# Shaping a minibinder against an AbiV family protein

A surface that mixes oily side chains with charged and polar ones poses a chemical problem: a binder must cover the first kind while leaving the others either water or a partner. Here that surface belongs to an AbiV family abortive infection protein from Hyphomicrobiales, and a 66-residue minibinder meets it with two helices.

Target sequence: MRLAFSLSAQFEVMDASLDLIEKAVLLQDIGRSDPEDHATYLAVSVLAFRATNDMRAAKKLLNCGYFVQAASLLRDIAEIGMLALYFAEFPERLPDWRRSEGTNRHNRYGRSKLRKAISEQGKFEYLDQYFDLFSEYGTHPSSASIMAHHDGQRFYVGPHFNETIYRRSIMDLASLVWHVTDACGSAYRSLFNTSLEDALAKELARFSKSWDGIAP

Starting binder: MKTMQEILQDALNDLASTMHDLQQAYKHGTEEEQETALDALREVNAADLAVTYLHEKQVKKDEANA

Predicted structure:
Amino acid sequence: MRLAFSLSAQFEVMDASLDLIEKAVLLQDIGRSDPEDHATYLAVSVLAFRATNDMRAAKKLLNCGYFVQAASLLRDIAEIGMLALYFAEFPERLPDWRRSEGTNRHNRYGRSKLRKAISEQGKFEYLDQYFDLFSEYGTHPSSASIMAHHDGQRFYVGPHFNETIYRRSIMDLASLVWHVTDACGSAYRSLFNTSLEDALAKELARFSKSWDGIAP
Amino acid sequence: MKTMQEILQDALNDLASTMHDLQQAYKHGTEEEQETALDALREVNAADLAVTYLHEKQVKKDEANA
């Protein structure tokens, strides 16, 4: 049985989010050869395309019944949103983040560091809670991870489509995607000295109001 | 005569110029022309990211050999 009709608002928000994030990156003018402006553009591009690729992949995995396997992508999406909120506040740090690796990146930009810097924002707290939820299901074998493959009557090995888990997962993904897109919009305004086209800025503002259509 | 680092930088400058032209086509185009410009921008942006990675790698290599 197909449930796409009852989840149409969720899929519409996800599609709009992917379009907006992509346009925000692709329409930024980078006609200068200044290394710092170029590094900033690249950092934005890397984060934005990682987010949209994760969103597309998570949607595909959920549609195929791989709910546990999608959890790592969902955590990564949430982390990108938290980074976007951080760079909305500290945009000058984005090129350093891109150049950092491994332990050094974790020490400067790990979740605990972000939490100390901006945890008083409700948007950050929402994303942080989603990260914890998906960490429970995807990082380690656990009863929660096993329960995602259990429908109350039998334990399943491999992909299994459970309609209730599917509906909840798509609703959670759409909510996550909405919040990350909103965070990216905030970061974009901070990073790119209001060079946004008026239409794109209005689209982002209208997008922020679309939450009422998908809120639980 | 040009070093690999210089060749890669020239390529990045050309890609940036191409992206600017496509962005202008988007800004001034019809809905159909905007769609075409975005399709082209996706490909050019992907190339820009790839060449940037290679350029950064070349810079690190040249610094290690200096």

Structures and outcomes are computed, not measured, with each effect reflecting how a predicted interface is rated. Every step makes substitutions in the running best binder, and they carry forward only where stated.

## Salt bridges and outlying contacts

Q: In step 1, binder Arg42 forms a salt bridge with target Glu22. What does Arg42Tyr do?

A: Predicted binding is about the same. The tyrosine rests against target Phe49, so an aromatic contact may compensate for the lost charge pair.

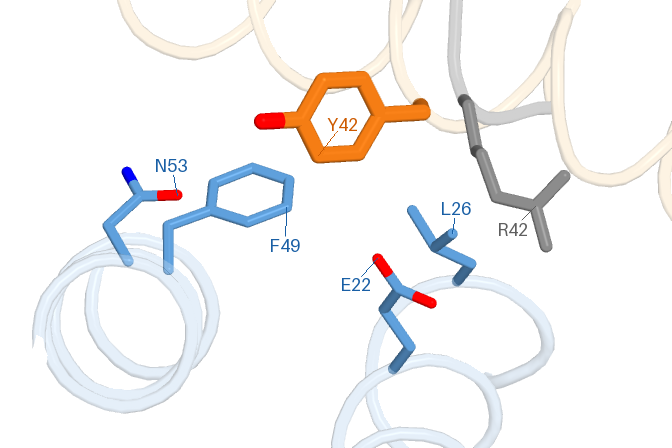
Arg42Tyr, with the old side chain gray, the new one orange, and target Glu22, Leu26 and Phe49 blue. These views use one predicted model apiece and draw its polar contacts as dashes; the discussion ignores those that don't recur across predictions.

Q: Binder Glu56 pairs with target Arg98. How does Glu56Ala fare in step 2?

A: Computed binding hardly moves. Alanine has no steady target contact, suggesting that this salt bridge contributes little overall.

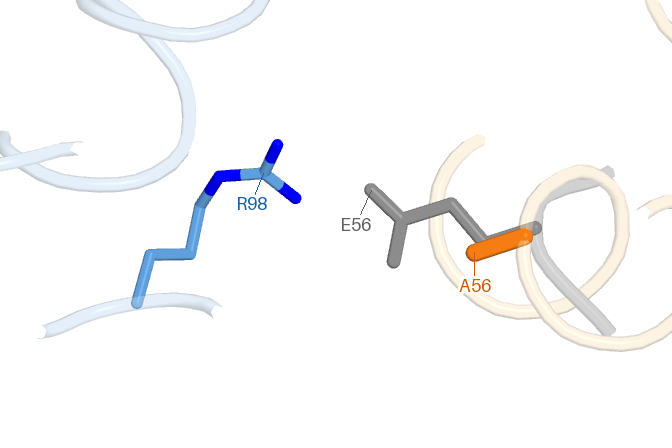
Glu56Ala beside target Arg98.

Q: Step 3 combines Ala16His and Tyr26Asn, whose old side chains touch target Ile30 and Leu27, respectively. What follows?

A: The pair comes out level in the prediction. Histidine hydrogen-bonds to target His38 and asparagine still meets target Leu27, but lost packing on target Ile30 may offset any gain.

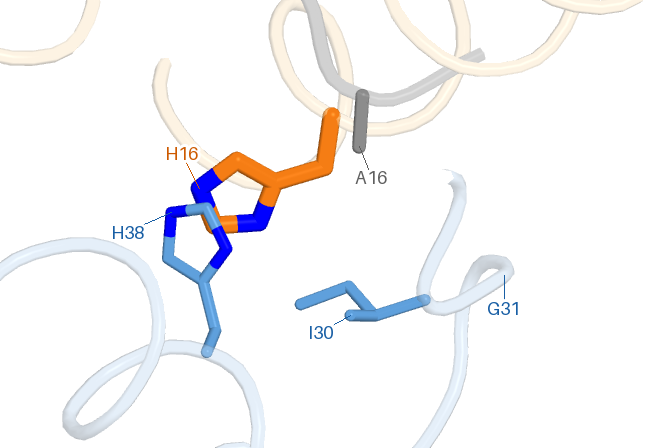
Ala16His with target Ile30, Gly31 and His38.

Q: Binder Arg42 pairs with target Glu22, and binder Thr52 touches target Leu42. What do Arg42His and Thr52Asn do in step 4?

A: Predicted affinity is essentially unchanged. Histidine lies against target Leu26 and asparagine keeps threonine's partner. Again the salt bridge appears replaceable.

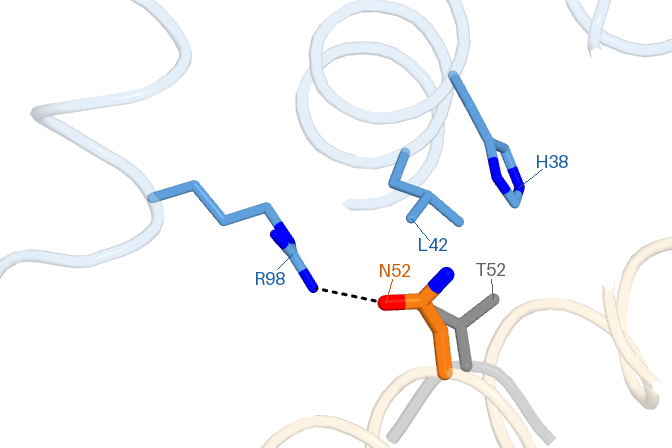
Thr52Asn with target His38, Leu42 and Arg98.

Q: Binder Lys27 lies against target Glu197. Does reversing its charge with Lys27Glu matter in step 5?

A: It makes little difference to predicted binding. The glutamate finds no lasting partner, so the original contact is probably dispensable.

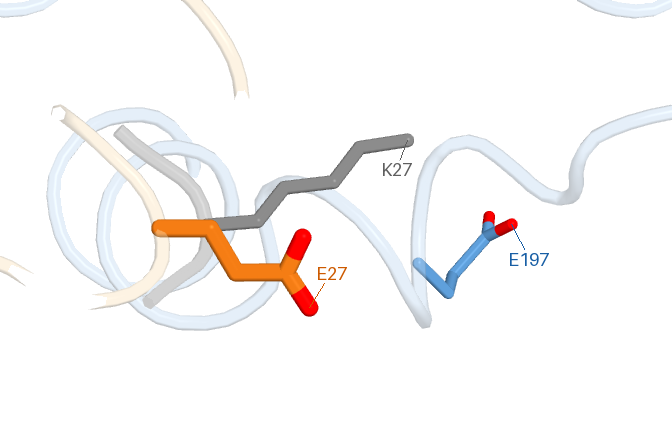
Lys27Glu beside target Glu197.

## Along helix 2 and across to helix 1

Q: Step 6 returns to binder Thr52, which touches target Leu42. What is the effect of Thr52Gly?

A: Predicted binding is stronger, and this becomes the running best. Glycine only grazes target Leu42. Removing the side chain may relieve crowding that threonine and asparagine both cause, though no new contact explains the gain.

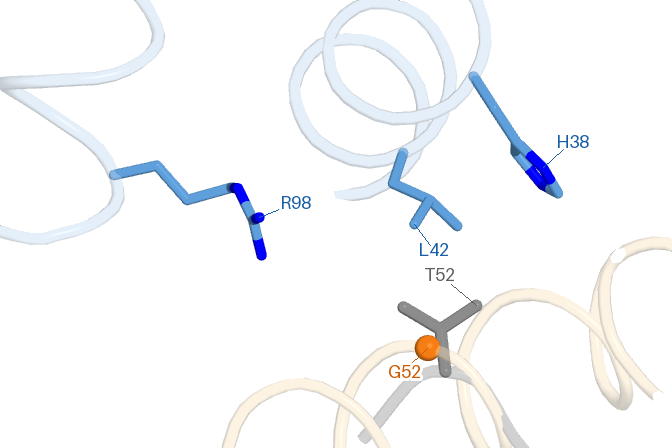
Thr52Gly with target His38, Leu42 and Arg98.

Q: Binder Leu41 sits on target Leu26, while binder Glu56 pairs with target Arg98. How do Leu41Ile and Glu56Tyr fare in step 7?

A: They come out behind in the prediction. Isoleucine still touches target Leu26 and tyrosine hydrogen-bonds to target Glu101, but binder Leu38 loses target Lys23. Isoleucine's different branching may disturb the fit, although neither substitution is isolated.

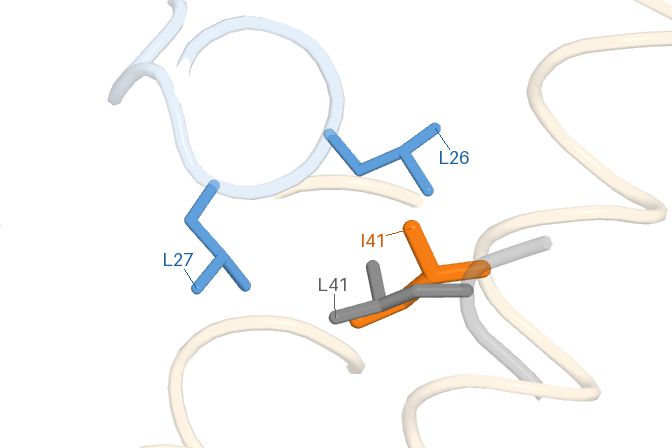
Leu41Ile with target Leu26 and Leu27.

Q: Binder Asn45 touches target Leu26 and hydrogen-bonds to target Tyr41, and binder Arg42 pairs with target Glu22. What do Arg42Val and Asn45Glu do in step 8?

A: Computed binding goes down sharply. Valine just brushes target Leu26. Glutamate hydrogen-bonds to target Tyr41 and Ser45 but also lies against target Leu26 and Phe49. Burying its charge plausibly costs more than those bonds repay, and valine may add to the loss.

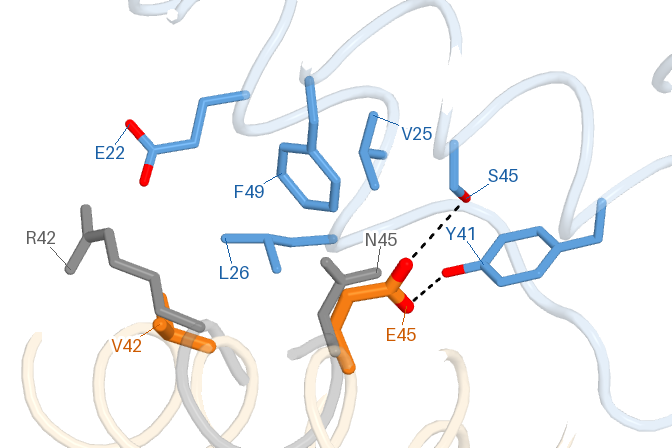
Asn45Glu and Arg42Val with target Glu22, Leu26, Tyr41, Ser45 and Phe49.

Q: Binder Leu38 leans on target Lys23. What happens with Leu38Asp in step 9?

A: Predicted binding is far weaker, and the binder cannot be placed reliably, so its new contacts are unknown. Lysine has a long hydrocarbon stem, which leucine probably covers better than a short, charged aspartate can.

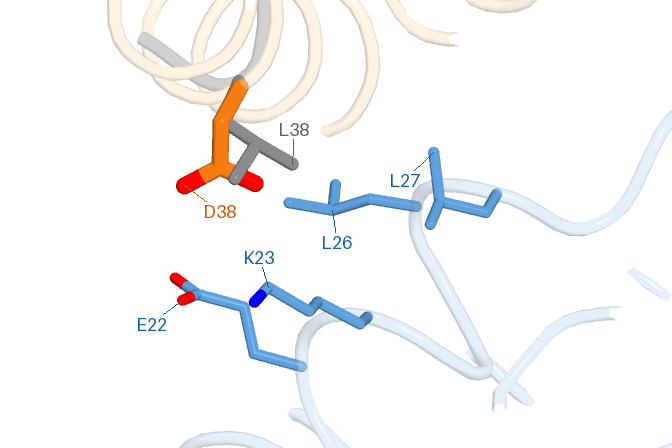
Leu38Asp overlaid on the earlier design's pose, with target Glu22, Lys23, Leu26 and Leu27.

Q: Step 10 joins Ala16Thr with Arg42Tyr, at positions touching target Ile30 and Glu22, respectively. What is the result?

A: Predicted affinity decreases. Threonine meets target Ile30 and Arg32, tyrosine meets target Leu26 and Phe49, and binder His20 loses its hydrogen bond to target Asp29. Since Arg42Tyr alone is neutral in the starting design, suspicion falls on threonine disturbing the fit against this target loop.

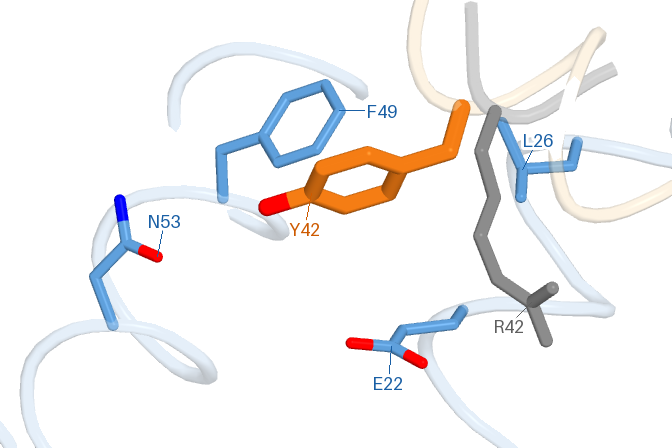
Arg42Tyr with target Glu22, Leu26, Phe49 and Asn53.

Q: In step 11, binder Leu41 rests on target Leu26. How does Leu41Tyr compare?

A: It is predicted to weaken binding greatly, and no trustworthy arrangement of the complex emerges. The ring may be too bulky for the space leucine occupies.

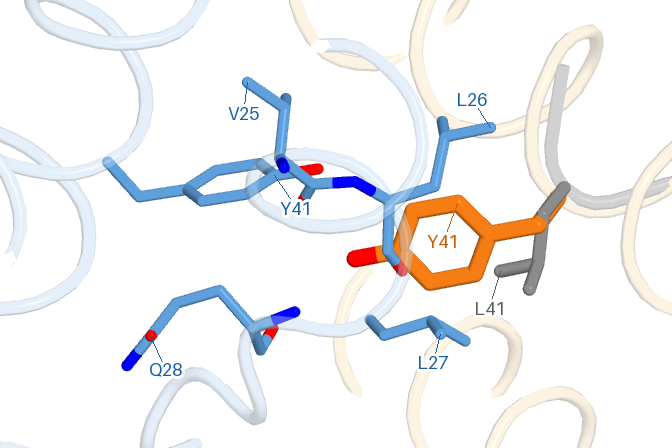
Leu41Tyr overlaid on the earlier design's pose, with target Val25, Leu26, Leu27 and Tyr41.

## The central face and its borders

Q: Binder Met19 touches target Ile30 and Tyr41, and binder Leu49 touches target Ser45. What do Met19Gln and Leu49Pro do in step 12?

A: The variant comes out far behind in the prediction. Glutamine hydrogen-bonds to target Arg32, and proline contacts target Leu42. Lost methionine packing, proline's tendency to disrupt helices, or both could be responsible.

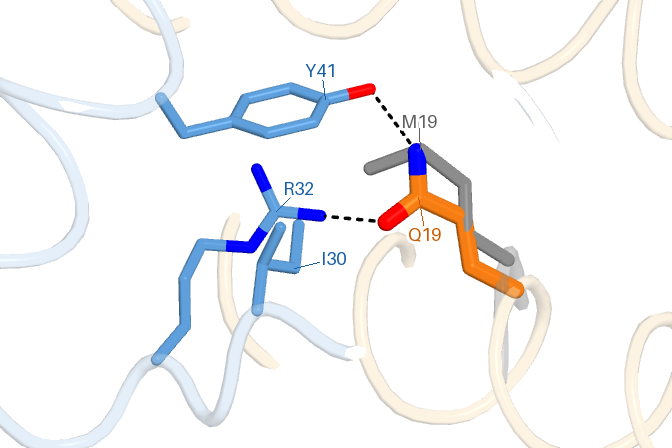
Met19Gln with target Ile30, Arg32 and Tyr41.

Q: Step 13 changes only binder Leu49, next to target Ser45. What about Leu49Val?

A: Computed binding holds roughly steady. Valine makes only glancing contact with target Leu42, Ser45, Val46, Phe49 and Arg98, suggesting that leucine's full reach is unnecessary here.

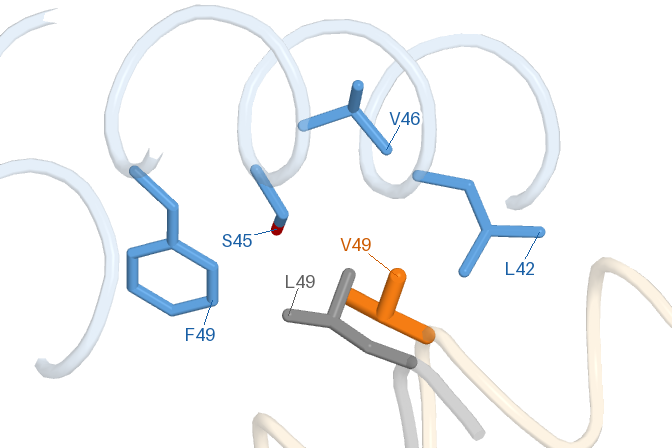
Leu49Val with target Leu42, Ser45, Val46 and Phe49.

Q: Step 14 revisits the contact between binder Leu41 and target Leu26. What does Leu41Glu do?

A: Predicted affinity decreases steeply, leaving no dependable pose to inspect. A charge probably suits this oily contact poorly. Together with the isoleucine and tyrosine variants, this suggests that both shape and hydrophobicity matter.

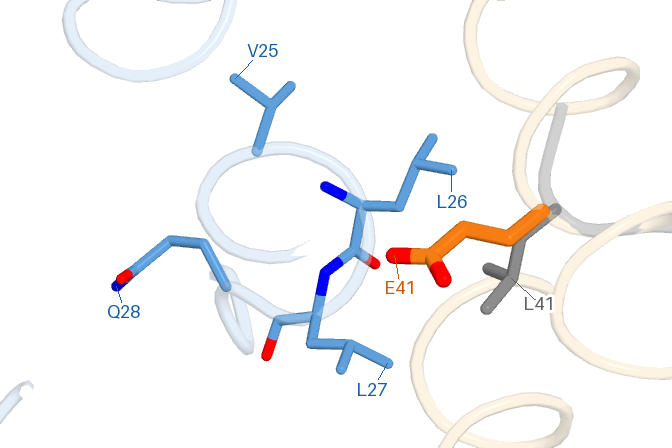
Leu41Glu overlaid on the earlier design's pose, with target Val25, Leu26, Leu27 and Gln28.

Q: Binder Arg42 and Glu56 form salt bridges with target Glu22 and Arg98. What follows from Arg42His with Glu56Gly in step 15?

A: Predicted binding stays much as it is. Histidine settles on target Leu26 and glycine has no steady partner. Both bridges are gone, supporting the inference that neither is essential.

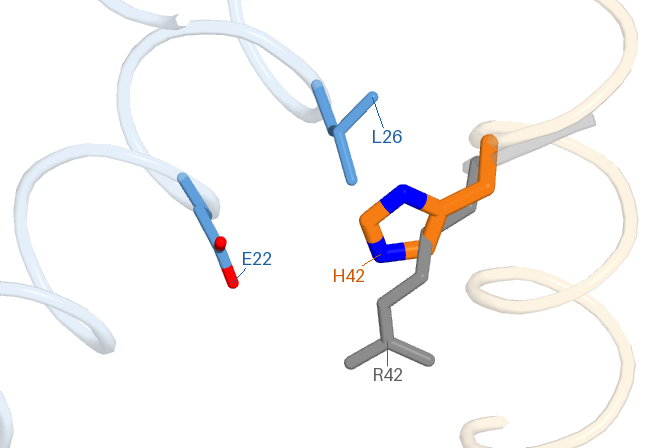
Arg42His with target Glu22 and Leu26.

Q: Binder Asn45 contacts target Leu26 and Tyr41, while binder Tyr53 has no steady target contact. How do Asn45Phe and Tyr53Ile fare in step 16?

A: Computed binding goes up greatly, and both enter the running best. Phenylalanine nestles among target Val25, Leu26, Tyr41, Ser45 and Phe49, while isoleucine makes no lasting contact. Elsewhere, binder Gln9 reaches target Pro35, and binder Asp48 and Leu49 reach target Leu42. Filling a largely hydrophobic patch with a ring is the likely reason, though the substitutions are not tested separately.

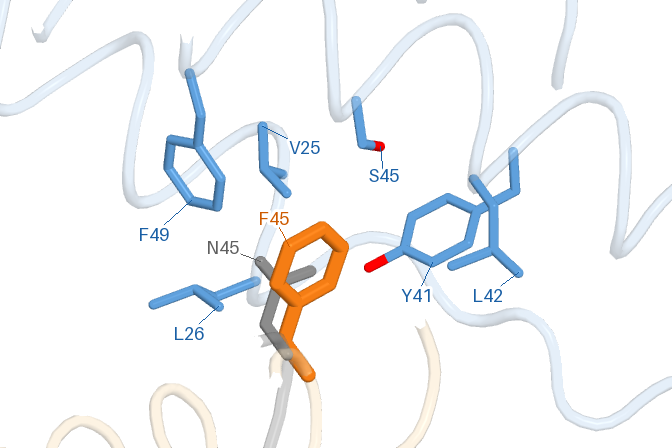
Asn45Phe with target Val25, Leu26, Tyr41, Ser45 and Phe49.

Q: Binder Asp48 hydrogen-bonds to target His38 and touches target Leu42, and binder Leu49 touches target Leu42 and Val46. What do Asp48Phe and Leu49Ile do in step 17?

A: Predicted affinity increases, and the pair carries forward. Phenylalanine lies against target Ile30, His38 and Tyr41, isoleucine keeps target Leu42, and binder Gln9 gains a hydrogen bond to target His38. Broader nonpolar packing may outweigh aspartate's lost bond, but either substitution could contribute.

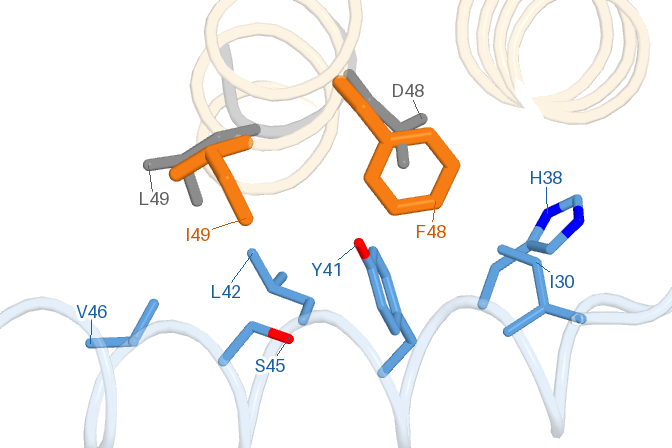
Asp48Phe and Leu49Ile with target Ile30, His38, Tyr41, Leu42 and Val46.

Q: Binder Ala16 now touches target Ile30, Arg32 and His38, and binder Arg42 still pairs with target Glu22. What do Ala16Gln and Arg42Val do in step 18?

A: Predicted binding is weaker. Glutamine keeps target Ile30 and His38, but both it and binder His20 lose packing on target Arg32. Valine scarcely reaches target Leu26. Glutamine may crowd the loop, or valine may fail to replace the salt bridge with useful packing as the rings seem to.

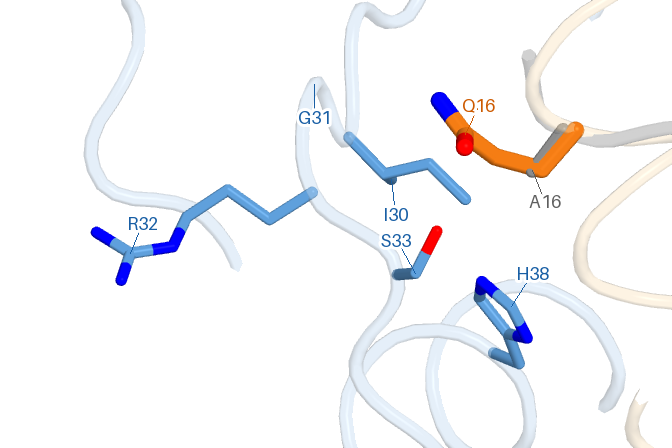
Ala16Gln with target Ile30, Arg32, Ser33 and His38.

## The whole interface

The best design overall comes from step 17 and carries Asn45Phe, Asp48Phe, Leu49Ile, Thr52Gly and Tyr53Ile. Its interface is confidently modelled, and its predicted binding is far stronger than that of the start.

Final binder: MKTMQEILQDALNDLASTMHDLQQAYKHGTEEEQETALDALREVFAAFIAVGILHEKQVKKDEANA

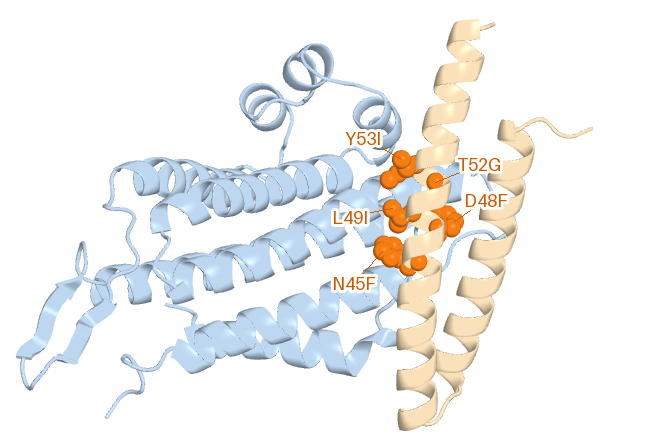
The final complex, with the target pale blue, the binder pale orange and side chains that differ from the start as orange spheres.

The predictions favor a hydrophobic face on binder helix 2: leucines at 38 and 41 against target Lys23 and Leu26, and phenylalanines at 45 and 48 around target Tyr41, each ring supported as part of a paired substitution. Binder position 49 accepts aliphatic side chains, and glycine is preferred at 52. On helix 1, the favored design keeps Ala16 and Met19, with His20 and Gln23 supplying hydrogen bonds whose importance is untested.

The salt bridges from binder positions 42 and 56 appear negotiable, though both variants with valine at 42 fall behind. The predictions argue against acidic residues at 38 and 41 and tyrosine at 41, and, less certainly because they come in pairs, against glutamate at 45, proline at 49, and threonine or glutamine at 16.